The target is an AraC family transcriptional regulator from Paenibacillus.

Target sequence: MFKKELQVTFTKYLTEKRIKRACELLRNTDCPIGEVSERTGYRDLFYFAKLFKKKMGCTPSEYRYDARPG

Starting antibody Fv, numbered sequentially along each chain: VH: EVQLVESGGGLVQPGRSLKLSCLASGSSIRLTKAKWIRQAPGKGLEWVASIGLITGNTYYADTVKGRFTISRDNARNTLYLQMTSLRSEDTALYYCAADSRISDRYLLEFWGPGTVVTVSS VL: EIVLTQSPTTMAASPGEKVTLNCLASSSVSSVTWYQQKSGASPKLWIYGTSNLASGVPNRFSGSGSGTSYSLAISSMEAEDVATYYCLHVDSYGINTFGAGTKLELK

In silico complex, binder last:
Amino acid sequence: MFKKELQVTFTKYLTEKRIKRACELLRNTDCPIGEVSERTGYRDLFYFAKLFKKKMGCTPSEYRYDARPG
Amino acid sequence: EVQLVESGGGLVQPGRSLKLSCLASGSSIRLTKAKWIRQAPGKGLEWVASIGLITGNTYYADTVKGRFTISRDNARNTLYLQMTSLRSEDTALYYCAADSRISDRYLLEFWGPGTVVTVSS
Amino acid sequence: EIVLTQSPTTMAASPGEKVTLNCLASSSVSSVTWYQQKSGASPKLWIYGTSNLASGVPNRFSGSGSGTSYSLAISSMEAEDVATYYCLHVDSYGINTFGAGTKLELK
């Protein structure tokens, strides 16, 4: 019971850190979305894009466009 | 069919403050960038400030930096411009404008009718 | 900071004439955007990325240019083209610069 709850909390924490790192890469580099996925620990680009949209409310490409200076 | 409507303009004395609002309504199309653009009577267009509606990143013209603050409330679909230390040269019609869809690369596709700010003694 | 100089300040053209409006940048820019503003109305996006027509813009309009020299052209002037046209550039730091506009009138 307690061990299972700690694993869920750690997984949620790790996901938040990975998404934060993905946002940094999207803002600060031109690397392709597939590379952003791999560099943040997601081998499946489709899964990464779905998770990113779930957490951020937008696609990785929408986030990158919005981050452009202007 | 996105519609933008500005409000909050008026006549104020130099040194005073106003807060402008811009309500976005209509389509489910995601807006990404939003800007305030002003036009003094008989003059051209002048950029004031920009905000990324997703990221919250802000950018300001040098003429307003430190005096004006652009912000948004995504839950209310509203863009704001808080103006302080107003000067006579801030007198203008203030437009809000916004982009949609990254695929079309439109810089400012949607514009409101503007709200008038007059700064006079 | 980039300065955009539009010329001429005012231009008149008869129906059917070719019209060319110029936007000169003080240093090289990657692209410009054009807006049409009719008297008493809000601006409308007209041309983006130097040469792409916005939705609903008639095919008689075109945009071109590179480096410091950009233009908006109308192959055959029509009365509905009477407006002020503004060019815009947004730099890599997010600074938006408008030209002062060219007022196009019917002769």

All structures and binding changes are computed rather than measured, and reflect how a prediction model judges each variant's interface.

What does light S92K do to the starting design?

Prediction: Binding is about unchanged. In CDR-L3, serine and lysine both only graze target P69, so the added charge finds no partner. The starting design remains the running best.

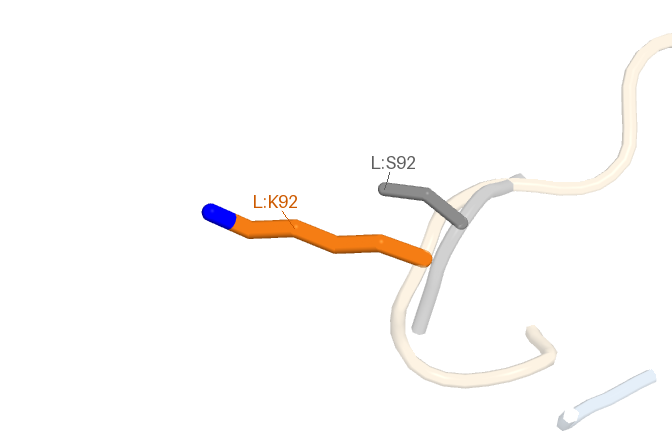
Light S92K, with the old side chain gray and the new one orange; target residues, blue in these close-ups, are too distant to appear. The close-ups each come from a single predicted structure, whose polar contacts are dashed; the text goes by what most predictions agree on, which may be fewer bonds.

How does heavy R30G/L53R/I102T fare together with light S92Y?

Prediction: The variant underperforms in silico and is dropped. In the running best, heavy R30 hydrogen-bonds to the backbone of target G57, the heavy L53 backbone bonds to target D66, and heavy I102 rests against target S61, E62 and Y65. Glycine cannot supply a side-chain bond, and threonine offers less nonpolar surface than isoleucine. The variant has no reliable pose, however, so no single change can be blamed.

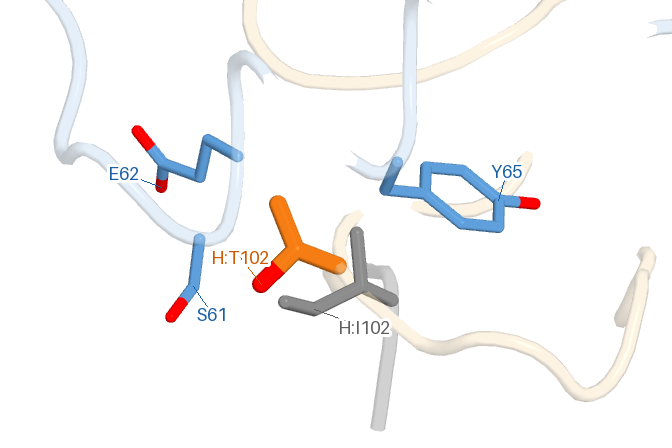
Heavy I102T beside target S61, E62 and Y65.

What happens with heavy K35I/L53H?

Prediction: The pair is computed to be strongly unfavorable and is discarded. Heavy K35, in CDR-H1, donates a hydrogen bond to the backbone of target G70, which isoleucine's side chain cannot do. Histidine could in principle keep the backbone bond from heavy position 53 to target D66. The lost lysine is therefore a plausible cause, though the variant's placement is too uncertain to confirm it.

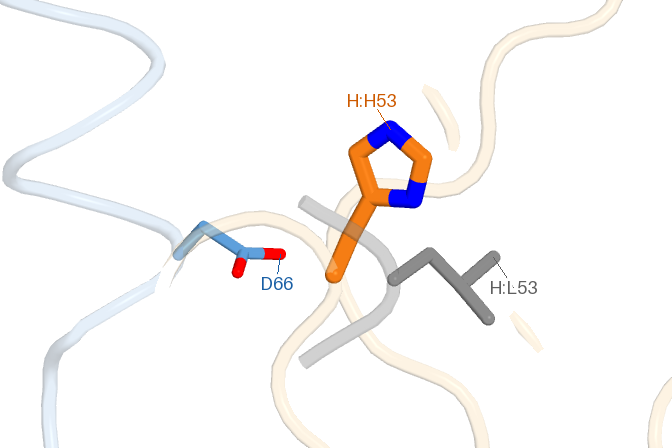
Heavy L53H near target D66, with the variant overlaid on the earlier pose.

What follows from heavy N57Y with light N96R?

Prediction: This variant is predicted to strengthen binding and becomes the running best. In CDR-H2, heavy N57 only brushed target A67, while the broader tyrosine packs against target R27 and A67. In CDR-L3, light R96 keeps the asparagine's bond to the target G70 backbone, packs against that residue and reaches a hydrogen bond with target Y65.

The pose also shifts. Heavy K33 trades its bond to the target D66 backbone for bonds to the Y65 and P69 backbones, and heavy R30 releases target G57. Both larger side chains seem to fill useful space, but their contributions cannot be separated.

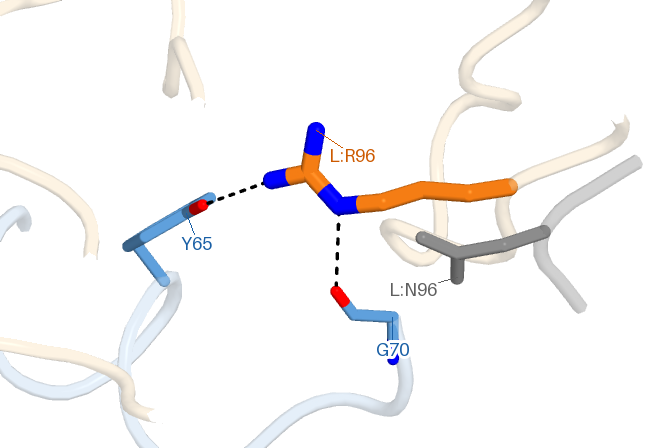
Light N96R with target Y65 and G70, the old binder overlaid on the new pose.

How does heavy Y59P/Y106F compare with the running best?

Prediction: It is computed to be unfavorable and is set aside. Heavy Y59, in CDR-H2, hydrogen-bonds to target R27 and the A67 backbone and lies against target A67, R68 and P69. Proline retains only the P69 contact. Heavy F106, in CDR-H3, packs on target Y65 as the tyrosine did. Proline is the likelier culprit, perhaps because it also constrains the antibody backbone.

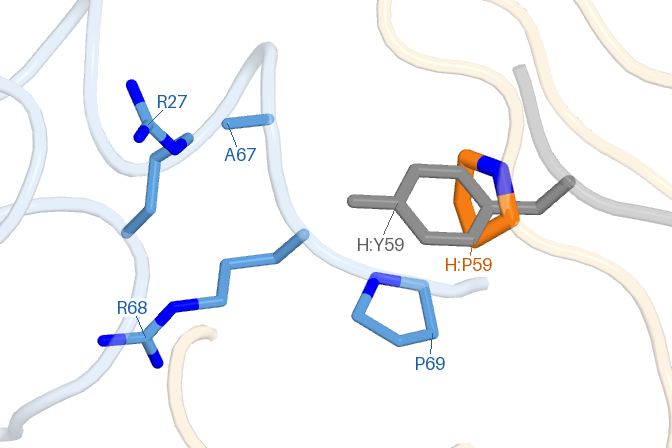
Heavy Y59P beside target R27, A67, R68 and P69.

What is the effect of heavy K33W/R101Y?

Prediction: These changes are predicted to weaken binding sharply, and neither is kept. Heavy K33, in CDR-H1, bonds to the backbones of target Y65, R68 and P69 and packs against Y65 and D66. Heavy R101, in CDR-H3, bonds to the target G57 backbone. Rigid aromatic rings are probably poor substitutes for flexible, charged donors here, although no dependable pose emerges to show it.

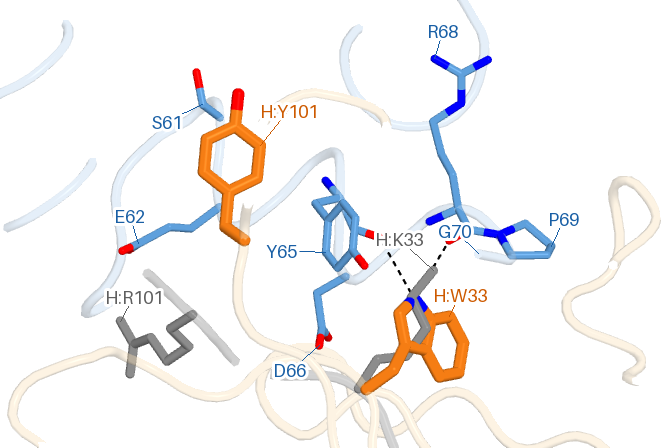
Heavy K33W/R101Y with target S61, E62, Y65, D66, R68, P69 and G70.

What comes of heavy G52L/Y106V?

Prediction: The variant underperforms badly in silico and is not retained. Heavy G52 lies just within reach of target D66, where a leucine might crowd CDR-H2. Valine at heavy 106 removes the ring that lay against target Y65. Either could matter, and the complex is too poorly defined to decide.

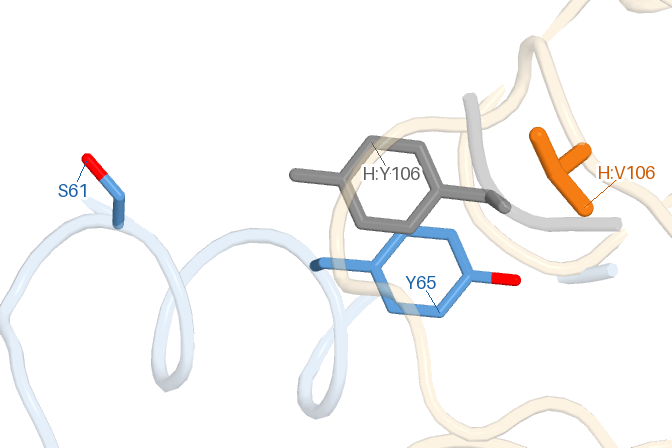
Heavy Y106V near target S61 and Y65, with the variant overlaid on the earlier pose.

What does heavy K33G do alone?

Prediction: The change is predicted to weaken binding, so the lysine stays. Glycine gives up the bonds to the target Y65, R68 and P69 backbones and keeps only a faint contact with target D66. Heavy D99 and light R96 also lose their bonds to target Y65, and new packing by heavy S50 and Y106 does not compensate. The lysine appears both to hold the end of the target chain and to help position its own neighbors.

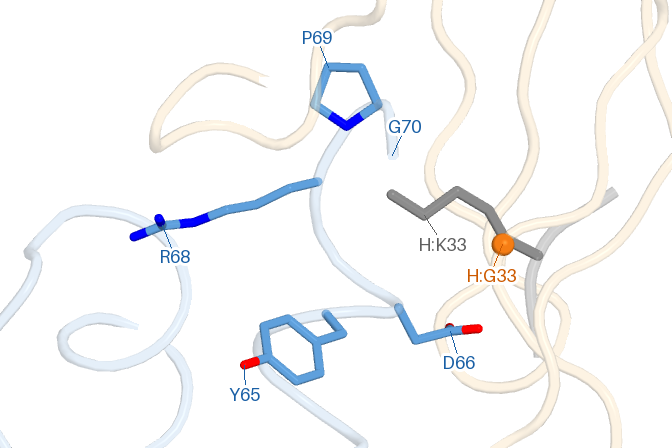
Heavy K33G beside target Y65, D66, R68, P69 and G70.

What does light S92K do in a design carrying heavy Y57 and light R96?

Prediction: Here it is computed to be favorable, and it joins the running best. Light S92 made a backbone hydrogen bond to target R68, whereas the lysine forms a salt bridge with target D30, in a loop. The same change was neutral in the starting design, so the shifted pose probably brings this acidic partner within reach.

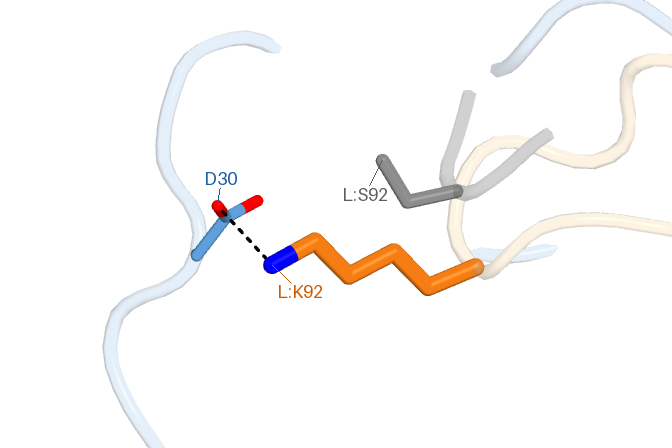
Light S92K with target D30.

How does heavy I54L/Y59R/D99E fare alongside light Y93D?

Prediction: The combination underperforms in silico and is dropped. Heavy L54 preserves the isoleucine's contacts with target C58 and D66, heavy E99 still bonds to target Y65, and light position 93 still only skims target R68 and P69. The main difference is heavy R59, which keeps just the target P69 contact and puts a positive charge where tyrosine met target R27. Repulsion is possible but not isolated. Light R96 also loses its bond to target G70.

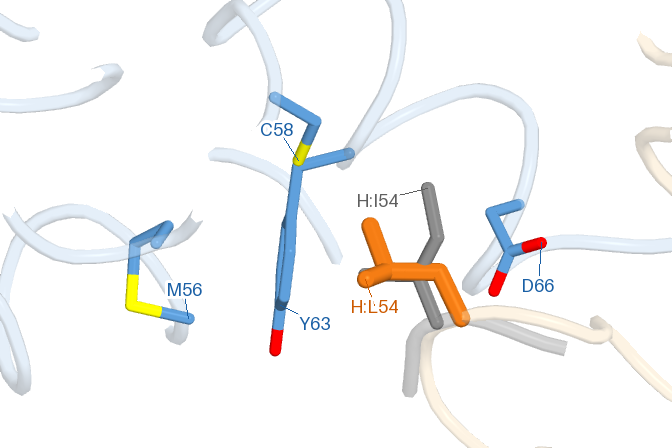
Heavy I54L among target M56, C58, Y63 and D66.

What about light V90A/Y93N?

Prediction: The pair is computed to be neutral and is not adopted. Neither residue at light 90 contacts the target consistently. Light N93 hydrogen-bonds to target R68, which the tyrosine hardly reached, and the bond to the target P69 backbone passes from heavy K33 to heavy S50. An added hydrogen bond need not bring a net gain.

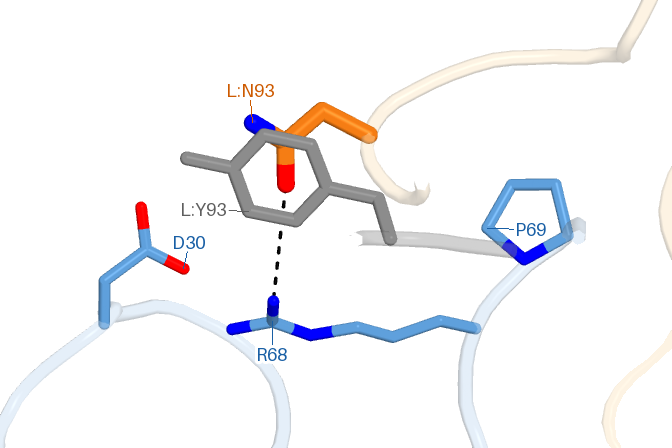
Light Y93N near target D30, R68 and P69.

What results from light G94S/R96H?

Prediction: This variant is predicted to weaken binding greatly and is discarded. Light position 94 remains at the fringe of the interface. Histidine at light 96, shorter than arginine and usually uncharged, loses the bonds to target Y65 and G70 and only grazes target P69. Heavy D99 and Y106 also stop packing against target Y65, though heavy I102 moves in. The contacts point to the missing arginine.

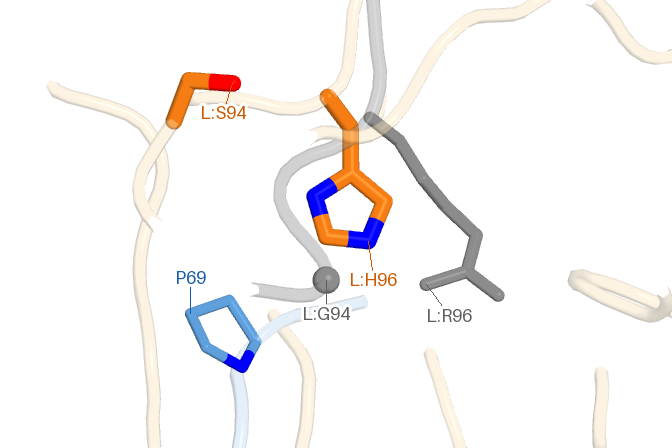
Light G94S/R96H near target P69, the old binder overlaid on the new pose.

How does heavy L53F/T55K turn out?

Prediction: It is computed to be highly unfavorable and is left behind. Heavy F53 adds packing against target E62 and D66. Heavy T55, however, nestled against target Y63, D66 and A67 and bonded to D66 through both backbone and side chain. Lysine keeps only the backbone bond and the Y63 contact, forming no salt bridge with D66. Heavy Y59 and light R96 also lose their respective bonds to target R27 and G70. A short hydroxyl side chain seems to suit this spot, though the phenylalanine may share the blame.

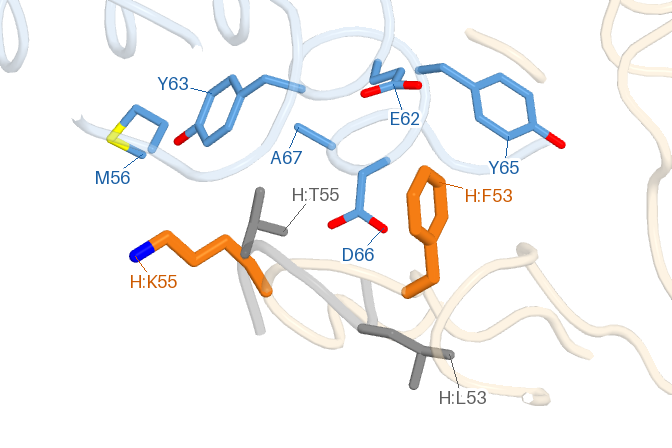
Heavy L53F/T55K with target M56, E62, Y63, Y65, D66 and A67.

What does light G94S do by itself?

Prediction: Binding stays about level, and the running best stands. Serine, like glycine, makes only glancing contact with target P69 and G70, while heavy I102 replaces heavy Y106 against target Y65. This tolerance supports light R96H as the main cause of the loss when the two changes came together.

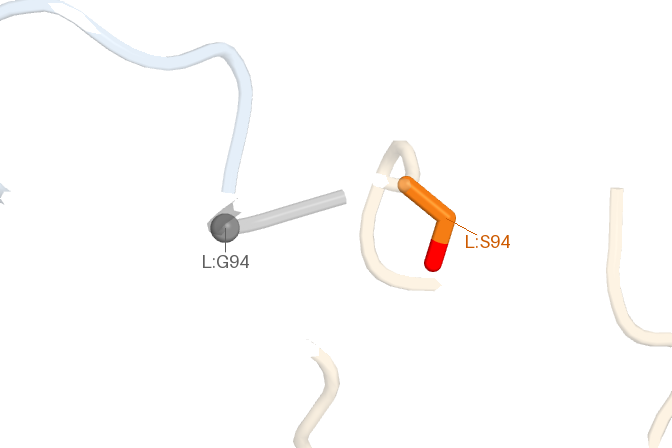
Light G94S, the old binder overlaid on the new pose, with no target residue near enough to draw.

What is the effect of light K92R?

Prediction: The variant performs about equally in silico, and lysine is kept. Arginine retains the charge but makes no lasting target contact, so the salt bridge to target D30 disappears, as does the bond from light R96 to target G70. The contacts do not explain why this costs so little, and they caution against crediting the lysine's earlier gain wholly to its salt bridge.

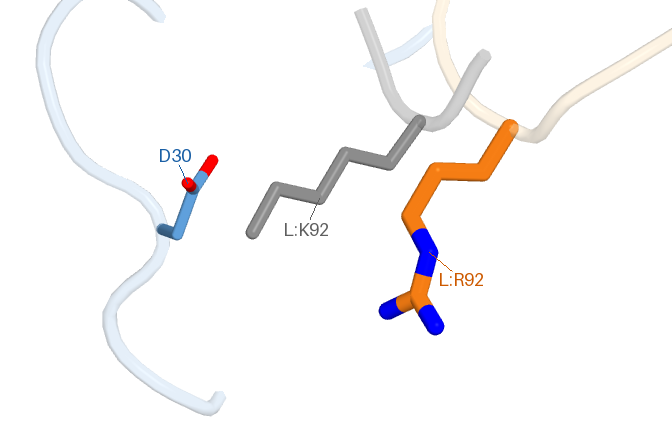
Light K92R near target D30.

What happens with heavy Y59S?

Prediction: The change is computed to make little difference and is not carried forward. Serine gives up the tyrosine's contacts with target R27, A67 and R68, but still touches target P69 and adds a bond to the G70 backbone. The ring is thus replaceable. The earlier losses with proline and arginine may reflect a lack of this compensating bond, their own chemistry or the accompanying changes.

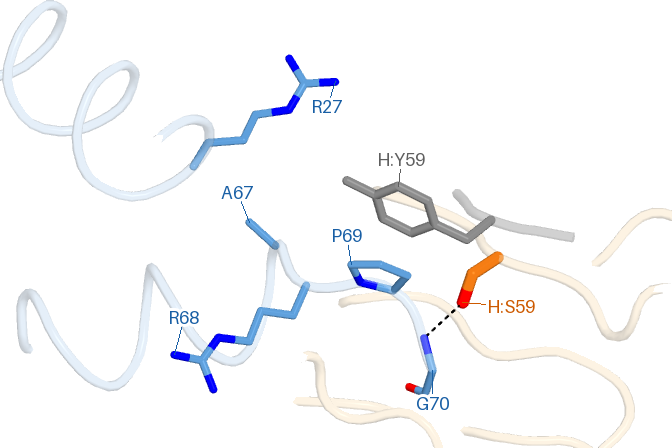
Heavy Y59S beside target R27, A67, R68, P69 and G70.

How does heavy D99E/Y106N fare with light Y93N/G94S?

Prediction: The variant outperforms the running best in silico and replaces it. Heavy E99 keeps the aspartate's bond and packing with target Y65. Heavy N106 still touches target Y65 but leaves E62, which heavy R101 now contacts. Light N93 bonds to target R68, and light S94 and K92 both make backbone-to-backbone bonds with target G70. Heavy K33 also moves a bond from target P69 to G70.

Three of these changes appeared earlier in neutral or unfavorable variants, and heavy Y106N is never tested alone. The gain may come from a collectively closer hold on the target's tail.

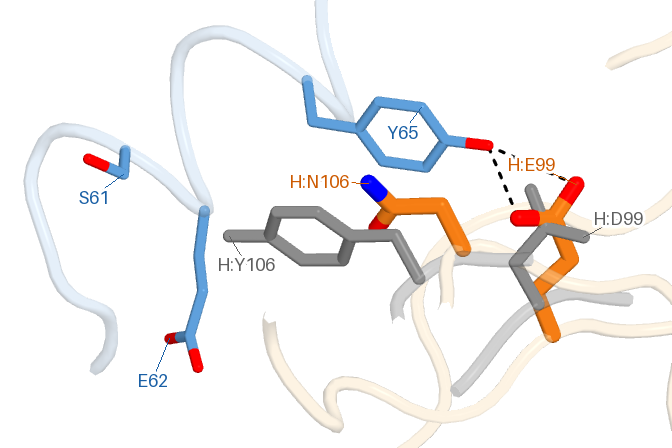
Heavy D99E/Y106N with target S61, E62 and Y65.

This last variant is the overall best, carrying heavy N57Y/D99E/Y106N and light S92K/Y93N/G94S/N96R. It far outperforms the start in silico, although its predicted interface is only moderately certain.

Final sequence: VH: EVQLVESGGGLVQPGRSLKLSCLASGSSIRLTKAKWIRQAPGKGLEWVASIGLITGYTYYADTVKGRFTISRDNARNTLYLQMTSLRSEDTALYYCAAESRISDRNLLEFWGPGTVVTVSS VL: EIVLTQSPTTMAASPGEKVTLNCLASSSVSSVTWYQQKSGASPKLWIYGTSNLASGVPNRFSGSGSGTSYSLAISSMEAEDVATYYCLHVDKNSIRTFGAGTKLELK

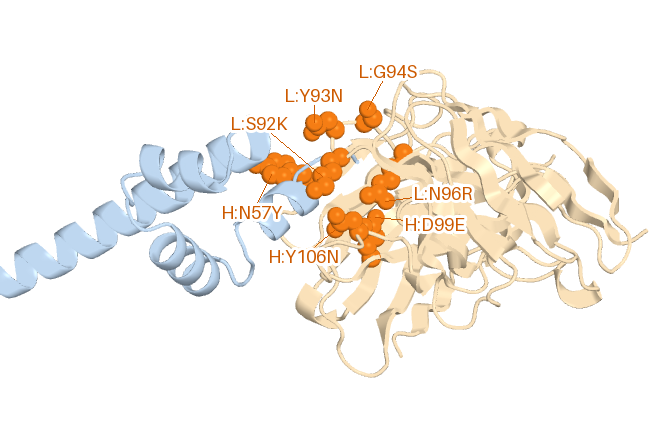
The whole final complex, with the target pale blue, the binder pale orange and side chains that differ from the start as orange spheres.

The predictions favor a binder that grips the target's last helix and tail, chiefly Y65, D66 and the backbone from R68 to G70. Long, positively charged donors suit this region: lysine at heavy 33, arginine at light 96 and, less certainly, lysine at heavy 35. Because G70 ends the sequence shown, these contacts could differ if the natural chain continues.

Target D66 is best met by the backbone of heavy 53 to 55 and the small hydroxyl side chain of heavy T55, while target Y65 pairs with an acidic side chain at heavy 99. Around the edge, the favored designs have tyrosine at heavy 57 against target R27 and A67, tyrosine or serine at heavy 59, a basic residue at light 92, and small polar residues at light 93 and 94.

The predictions disfavor stripping the side chain from heavy 33 or putting histidine at light 96. On the weaker evidence of combined changes, they also disfavor bulk at heavy 33, 52, 53 or 55, a nonpolar residue at heavy 35, and proline or arginine at heavy 59.